# Mutating a Nanobody Against a VapC-Family Toxin

The target is a VapC family toxin from a type II toxin-antitoxin system of the TACK group of archaea; the chain used here may be just one domain of it. VapC toxins are typically ribonucleases that are held in check by a partner antitoxin.

Target sequence: MARCREIVLDSSVVVKWFSAEIKSDEALKLLDSYTEGSNALTVSEILFCEVGNALRYKPDYDAQKWKTALAQLYNLHMNVTHLNQDIILRAGEIAYDGKITFYDALPVAIAEHKKTVCITADEETQYKKLQPKGYPIELL

The binder is a nanobody of 116 residues. All numbering is sequential along each chain shown, so it won't match standard antibody schemes.

Starting binder sequence: QVQLQESGGGLVQAGGSLRLSCAASGNTDSIGTMGWYRQAPGKEREFVAGILGDSTSYADSVKGRFTISRDNAKNTVYLQMNSLKPEDTAVYYCAAEVFIGRRIYWGQGTQVTVSS

Every structure and outcome below is computed by a prediction model; nothing has been measured in an assay.

The site is mostly helical. Target W17, F18, L73 and L76 offer greasy surface, Q64, K65, T68, A69 and Q72 line a more polar stretch, and D32 adds negative charge. In the starting model, CDR3 does most of the work: I100 sits among the greasy residues, F99 lies against K65, T68 and A69, R102 covers W17 to A20, and R103 pairs with D32. L52 in CDR2 rests on Q64 and K65, while the backbone of S30 in CDR1 hydrogen-bonds to Q72.

Each design mutates the baseline, the best design so far.

## 1. I31S, G53S, R102W

In the baseline, binder I31 lightly touches target T68 and Q72, and G53 grazes Q64. R102 does more, lying against W17, F18, S19 and A20.

Predicted verdict for I31S/G53S/R102W: a much impaired binder. The baseline stays. The model no longer settles on a dependable docking, so there are no new contacts to read. Tryptophan's bulk and lack of charge may suit the R102 position poorly, but three mutations arrive together and none can be singled out.

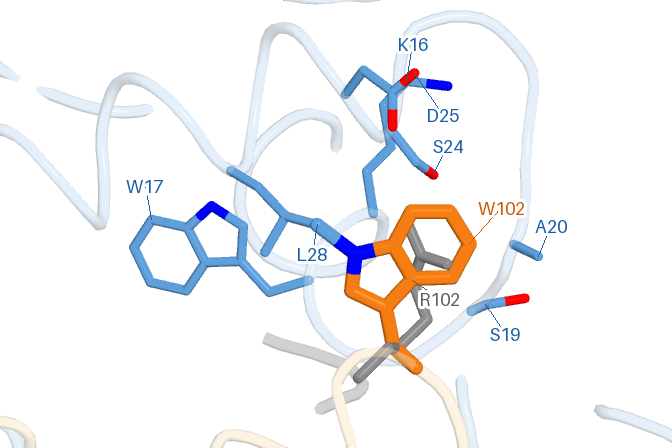
R102W beside target W17, S19 and A20, with the old side chain gray, the new one orange and the target's residues blue. Throughout, dashed lines are the polar contacts of just the one model drawn; a bond that most other predictions lack is treated as absent in the text.

## 2. G32P, V98S

Both positions sit at the edge of the contact. Binder G32, in CDR1, makes slight contact with target T68 and Q72; V98, in CDR3, only just reaches Q72.

If G32P and V98S were made, binding would probably be badly compromised, so the baseline is kept. The model again finds no reliable placement. Since the old contacts are so small, they don't explain the loss; proline's rigidity may disturb the CDR1 loop, though V98S could equally matter.

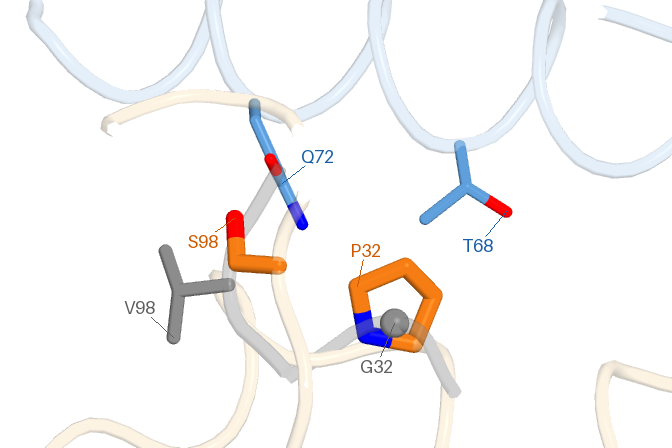
G32P and V98S laid onto the earlier design's pose, near target T68 and Q72.

## 3. F99Y, G101H, R102K

These three are neighbors in CDR3. Binder F99 packs against target K65, T68 and A69 and its backbone hydrogen-bonds to Q72. G101 shares a backbone-to-backbone hydrogen bond with W17, and R102 covers W17 through A20.

The F99Y/G101H/R102K variant is likely to bind the target far less avidly than the baseline, which carries on unchanged. No trustworthy interface is predicted. The contacts don't show which change is responsible: F99Y keeps an aromatic ring and R102K keeps a positive charge.

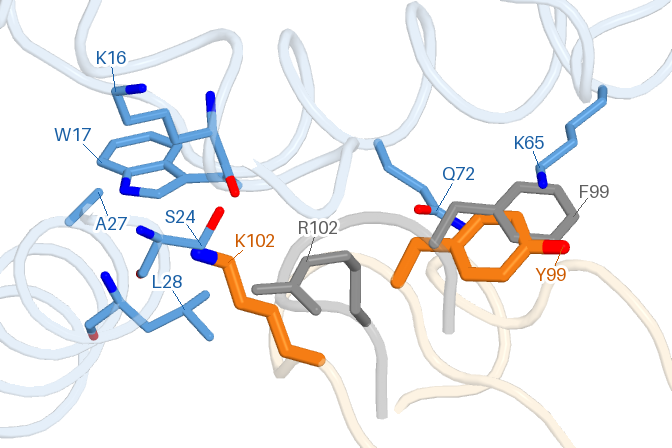
F99Y and R102K laid onto the earlier design's pose, near target W17, K65 and Q72.

## 4. S30F, S55R, G101R

Binder S30 contributes only its backbone hydrogen bond to target Q72. S55 has no steady contact, and G101 has its backbone link to W17.

S30F/S55R/G101R vs. the baseline: predicted stronger, and it becomes the new baseline. F30 keeps the backbone bond and adds packing on Q72, N75 and L76. R55 forms a salt bridge with D62. R101 gives up the W17 link but packs on L31, pairs with D32 and hydrogen-bonds to T35. In exchange, R103 loses its own bridge to D32 and I100 its packing on L73. The likely gain is added greasy contact and positive charge facing acids, shared among three mutations.

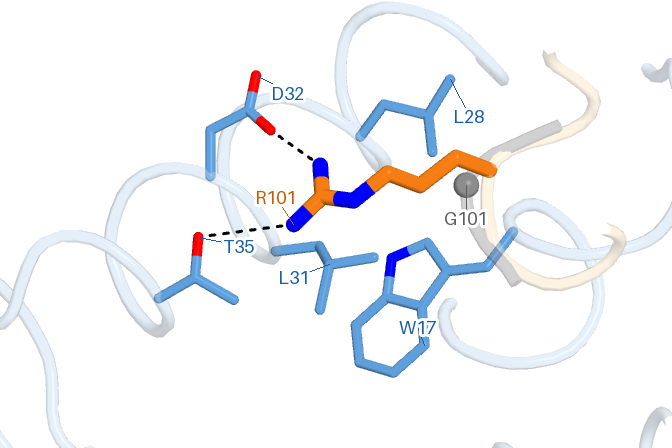
G101R near target L31, D32 and T35.

## 5. R55K, F99D, I100L

Binder R55 now pairs with target D62. F99 packs on K65, T68 and A69, and I100 nestles among W17, F18, Q72 and L76 while its backbone bonds to Q72.

So here's the deal with the R55K/F99D/I100L variant: it is predicted to bind the target much worse, and the baseline holds. No dependable pose survives. F99D removes a large greasy side chain and I100L reshapes another, but the model doesn't separate their effects from that of R55K.

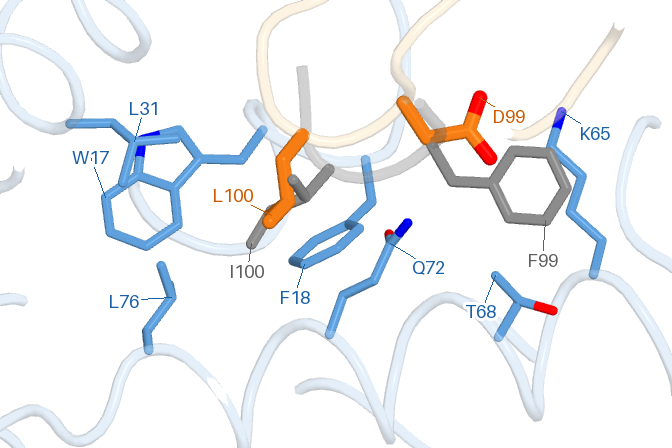
I100L and F99D near target W17, F18, K65 and L76.

## 6. F30Q, R101E

Binder F30 packs on target Q72, N75 and L76, with its backbone bonded to Q72. R101 packs on L31, pairs with D32 and hydrogen-bonds to T35.

Predicted verdict for F30Q/R101E: a severely impaired binder. The baseline is retained, as the docking dissolves into uncertainty. A probable reason is charge: glutamate at 101 would face D32 with like charge. F30Q also gives up aromatic surface, so the blame may be shared.

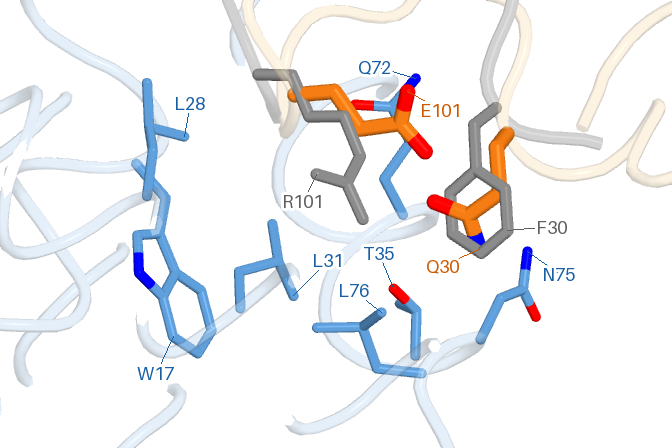
R101E and F30Q near target L31, T35, Q72 and L76.

## 7. D29P, G53S, R101E

Binder D29 brushes target Q72 and N75, and G53 lightly touches Q64. R101 again holds D32 and T35 and packs on L31.

If D29P, G53S and R101E were made, binding would probably be heavily compromised; the baseline remains in place. Once more the model offers no firm interface. R101E has now appeared in two different sets with the same result, which fits repulsion from D32, but neither set tests it alone.

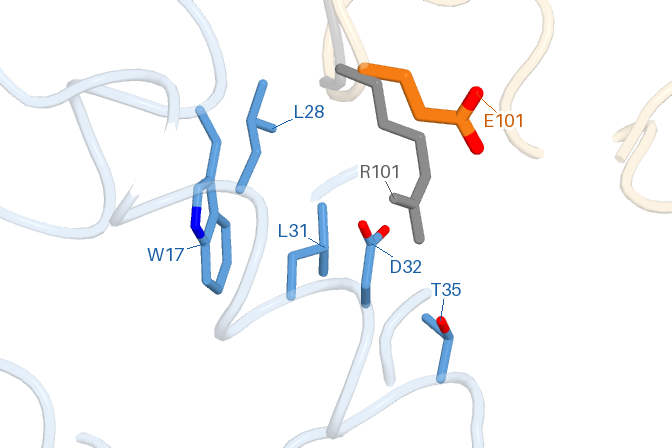
R101E near target L28, L31, D32 and T35.

## 8. F99E

This is a single mutation. Binder F99 packs on target K65, T68 and A69, a mixed surface with a positive charge at K65.

The F99E variant is likely to bind the target more avidly than the baseline, and it takes over that role. E99 forms a salt bridge with K65 and hydrogen-bonds to Q72 through both side chain and backbone, while giving up the packing on T68 and A69. Nearby, binder E97 also pairs with K65 and I100 regains L73, though R102 loses a hydrogen bond to the backbone of K16. Opposite charge at K65 is the likeliest benefit.

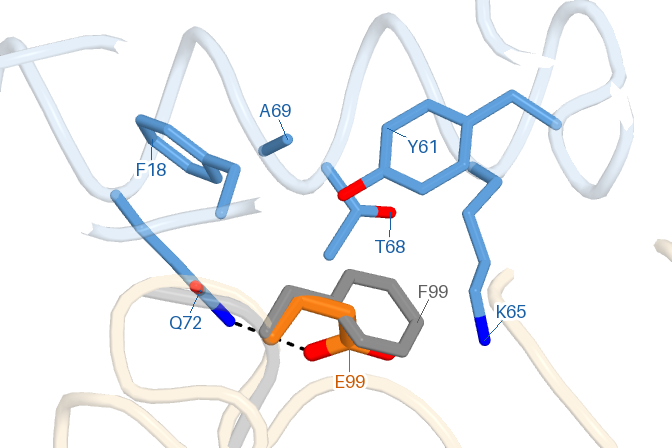
F99E near target K65, T68, A69 and Q72.

## 9. L52G, I100L

Binder L52 packs on target Q64, K65 and T68. I100 fills the greasy area formed by W17, F18, L73 and L76, also touches Q72 and bonds to it through its backbone.

L52G/I100L vs. the baseline: predicted far weaker, so the baseline stands. The binder has no clear resting place in the model. Glycine strips away the whole side chain at 52, a plausible cost, but I100L changes a central contact too.

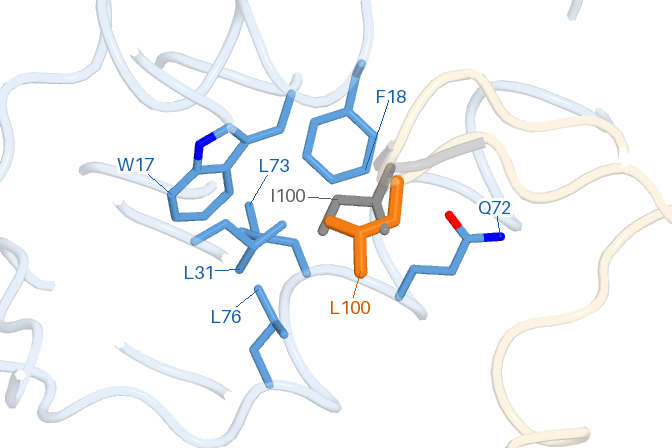
I100L near target W17, F18, L73 and L76.

## 10. L52D

Here position 52 changes alone. Binder L52 supplies greasy packing against target Q64, K65 and T68.

So here's the deal with the L52D variant: it is predicted to bind the target much worse, and the baseline is unchanged. This time the pose persists. D52 packs on Q64 and hydrogen-bonds to T68 but loses K65, and binder E99 drops its salt bridge to K65. The small, charged side chain probably can't replace leucine's greasy packing.

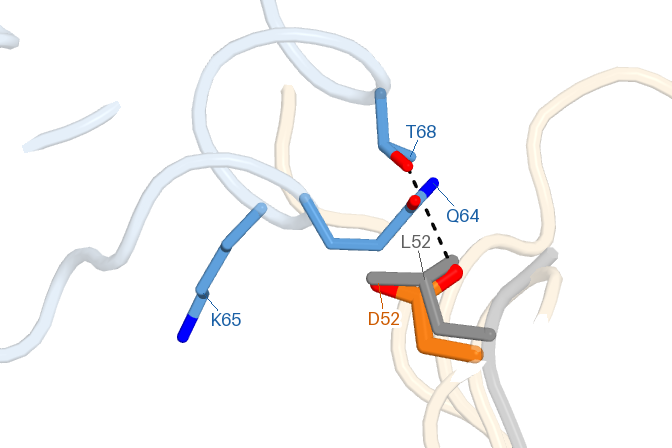
L52D near target Q64, K65 and T68.

## 11. L52I, R102N

Binder L52 packs on target Q64, K65 and T68. R102 covers W17, F18, S19 and A20 and hydrogen-bonds to the backbone of S19.

Predicted verdict for L52I/R102N: an improved binder, and the new baseline. I52 keeps all three of leucine's contacts. N102 packs on F18 and S19 only, but its backbone now bonds to that of W17. E99 loses its salt bridge to K65 while still packing there. The contacts roughly balance, so they don't fully explain the gain, nor say which mutation brings it.

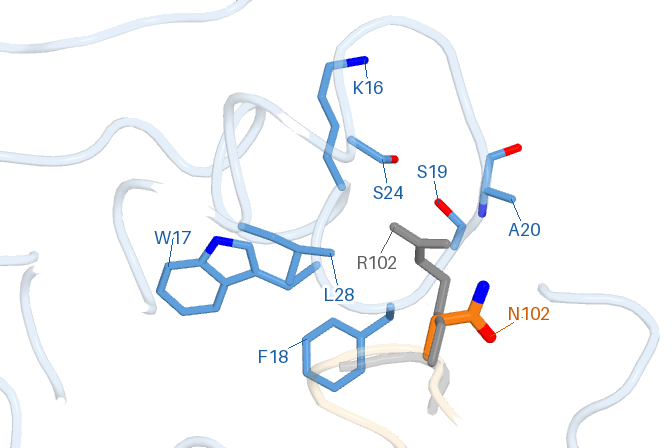
R102N near target W17, F18, S19 and A20.

## 12. R55T, E99Q, R101Y

Binder R55 pairs with target D62. E99 packs on K65 and A69 and bonds to Q72 through side chain and backbone. R101 packs on L28 and L31, pairs with D32 and hydrogen-bonds to T35.

If R55T, E99Q and R101Y were made, binding would probably be greatly compromised. The baseline is kept. Q99 preserves every contact of E99, but T55 merely grazes Q64, and Y101 keeps its packing and a hydrogen bond to D32 without the charge or the T35 bond. N102 also loses its backbone link to W17. Losing two salt bridges to acids is the likely cost.

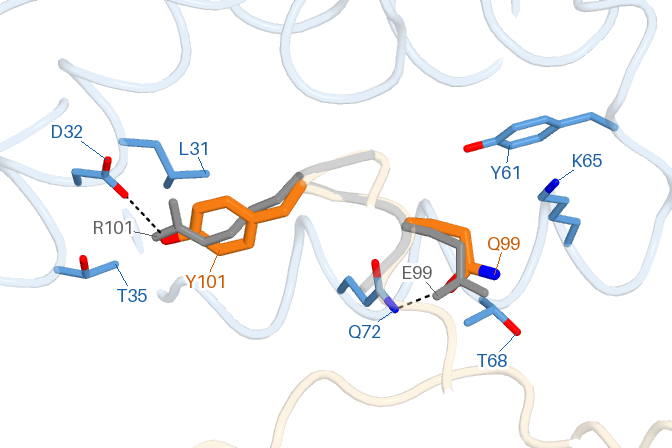
E99Q and R101Y near target D32, T35, K65 and Q72.

## 13. F30L, D54E

Binder F30 packs on target Q72, N75 and L76, and its backbone bonds to Q72. D54 only skims Q64.

The F30L/D54E variant is likely to bind the target less avidly than the baseline, which is retained. L30 keeps the backbone bond and Q72 but no longer packs on N75 or L76; E54 touches Q64 as lightly as before. The smaller side chain at 30 is the more visible change.

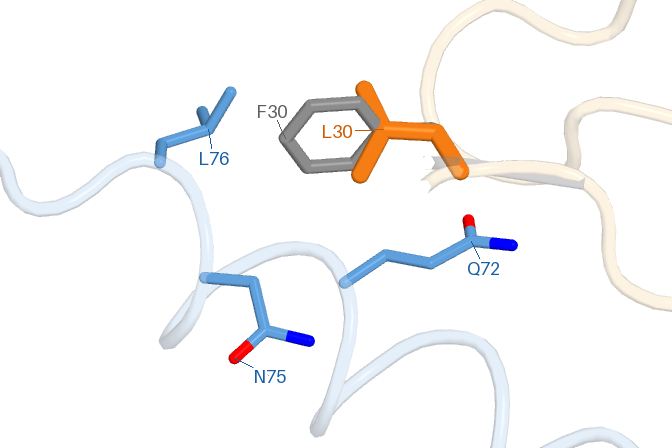
F30L near target Q72, N75 and L76.

## 14. F30L

The same change at 30 now stands alone, with binder F30 again covering target Q72, N75 and L76.

F30L vs. the baseline: predicted weaker, so F30 stays. The contacts lost are the same, N75 and L76. This isolates the effect: F30L is enough by itself to weaken the predicted binding, probably because leucine offers less surface than phenylalanine's ring.

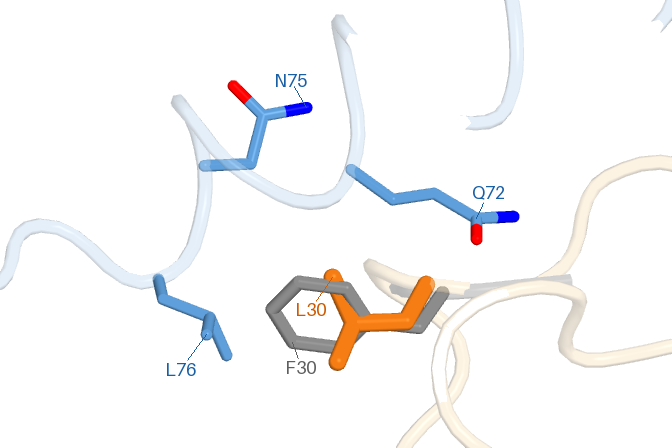
F30L alone near target Q72, N75 and L76.

## 15. F30I, I52T, G53W

Binder F30 and I52 hold their usual partners, target Q72, N75 and L76 for the first and Q64, K65 and T68 for the second. G53 barely meets Q64.

So here's the deal with the F30I/I52T/G53W variant: it is predicted to bind the target much worse, and the baseline goes on. I30 retains only its backbone bond, and T52 only Q64. W53 gains packing on K67 and a hydrogen bond to T68, but R55 loses D62 and R101 loses T35. Reduced greasy contact at 30 and 52 likely contributes.

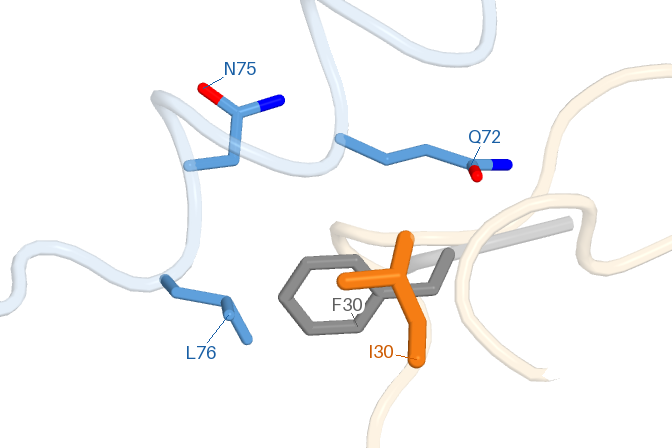
F30I near target Q72, N75 and L76.

## 16. I52L, E99F, N102A

Binder I52 packs on target Q64, K65 and T68. E99 packs on K65 and A69 with two hydrogen bonds to Q72, and N102 touches F18 and S19 with a backbone link to W17.

Predicted verdict for I52L/E99F/N102A: an impaired binder, leaving the baseline as it is. L52 loses T68. F99 gains T68 but loses both bonds to Q72. A102 keeps all of asparagine's contacts. R103 finds a salt bridge with D25, while R101 drops T35. The lost polar links at 99 are a reasonable suspect, not an isolated one.

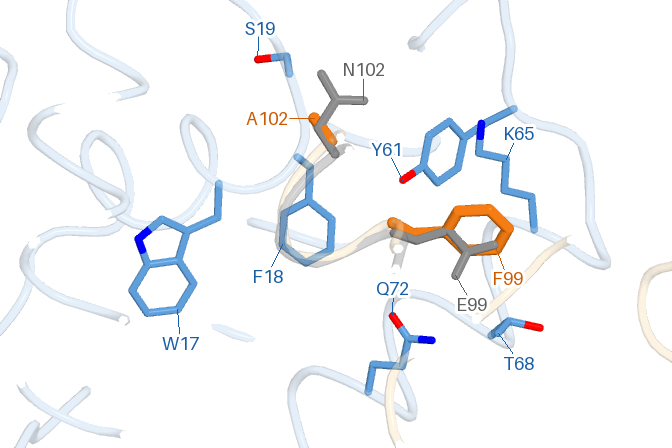
E99F and N102A near target W17, F18, K65 and Q72.

## 17. F30M, G53R, R101Y

Binder F30 and R101 are both well engaged, the first with target Q72, N75 and L76, the second with L28, L31, D32 and T35. G53 hardly reaches Q64.

If F30M, G53R and R101Y were made, binding would probably be drastically compromised; the baseline survives. The model can't place this binder with any assurance. Y101 lacks the positive charge that pairs with D32, a likely factor among three.

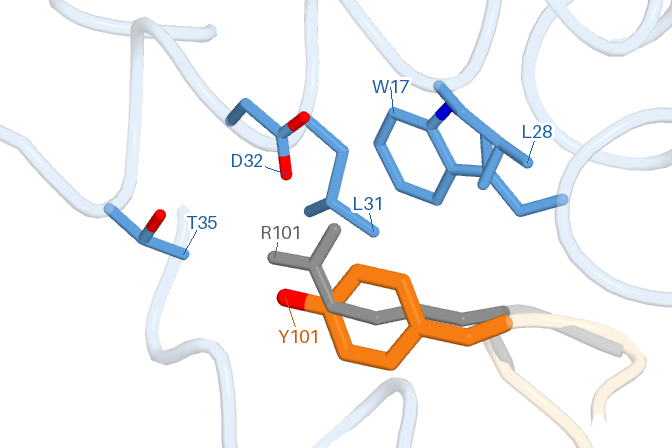
R101Y near target L28, L31, D32 and T35.

## 18. I100R

One central residue changes. Binder I100 packs on target W17, F18, Q72, L73 and L76, and its backbone bonds to Q72.

The I100R variant is likely to bind the target far less avidly than the baseline, which therefore stays. No credible docking remains. A long, charged side chain is probably a poor match for these largely greasy surroundings.

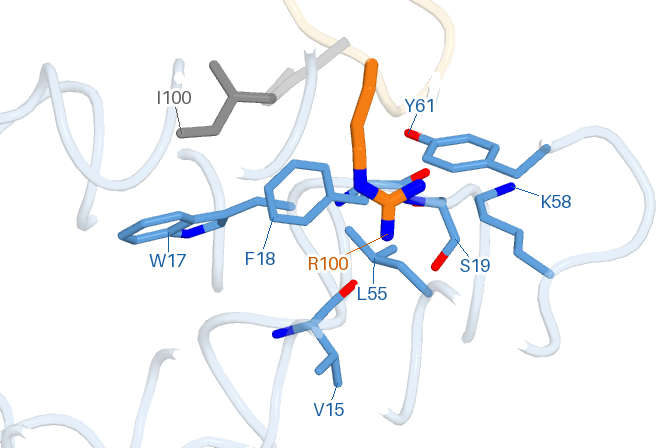
I100R laid onto the earlier design's pose, near target W17, F18 and Y61.

## The final design

The best design is the one from section 11, carrying S30F, L52I, S55R, F99E, G101R and R102N. It is predicted to bind far better than the starting binder.

Final binder sequence: QVQLQESGGGLVQAGGSLRLSCAASGNTDFIGTMGWYRQAPGKEREFVAGIIGDRTSYADSVKGRFTISRDNAKNTVYLQMNSLKPEDTAVYYCAAEVEIRNRIYWGQGTQVTVSS

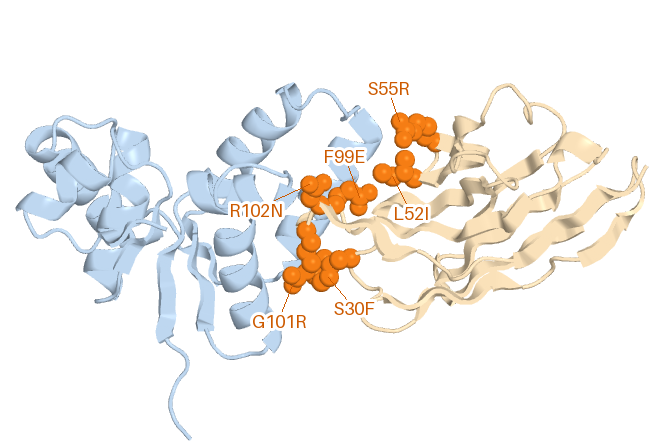
The whole final complex, with the target pale blue, the binder pale orange and the side chains that differ from the start as orange spheres.

## What this target wants from a binder

The predictions favor a greasy core with charges placed around it. At 100, keep isoleucine against target W17, F18, L73 and L76: arginine alone is predicted to be ruinous, and leucine appears only in failing sets. At 30, favor phenylalanine over N75 and L76, since leucine alone weakens the prediction. At 52, use a branched greasy side chain, leucine or isoleucine; aspartate alone costs a great deal.

Around that core, match charges. Glutamate at 99 suits K65 and Q72 and is favored over phenylalanine when tested alone. Arginine at 101 faces D32, and arginine at 55 faces D62. Both arrive in a favorable set and their replacements fail only in sets, so their separate worth is less certain. Avoid glutamate at 101, next to D32.

Position 102 is less clear: asparagine arrives alongside L52I, and alanine keeps the same contacts in a weaker set. Mutations at 29, 31, 32, 53 and 98 appear only in losing combinations, so leaving those residues alone is the cautious choice, not a proven rule.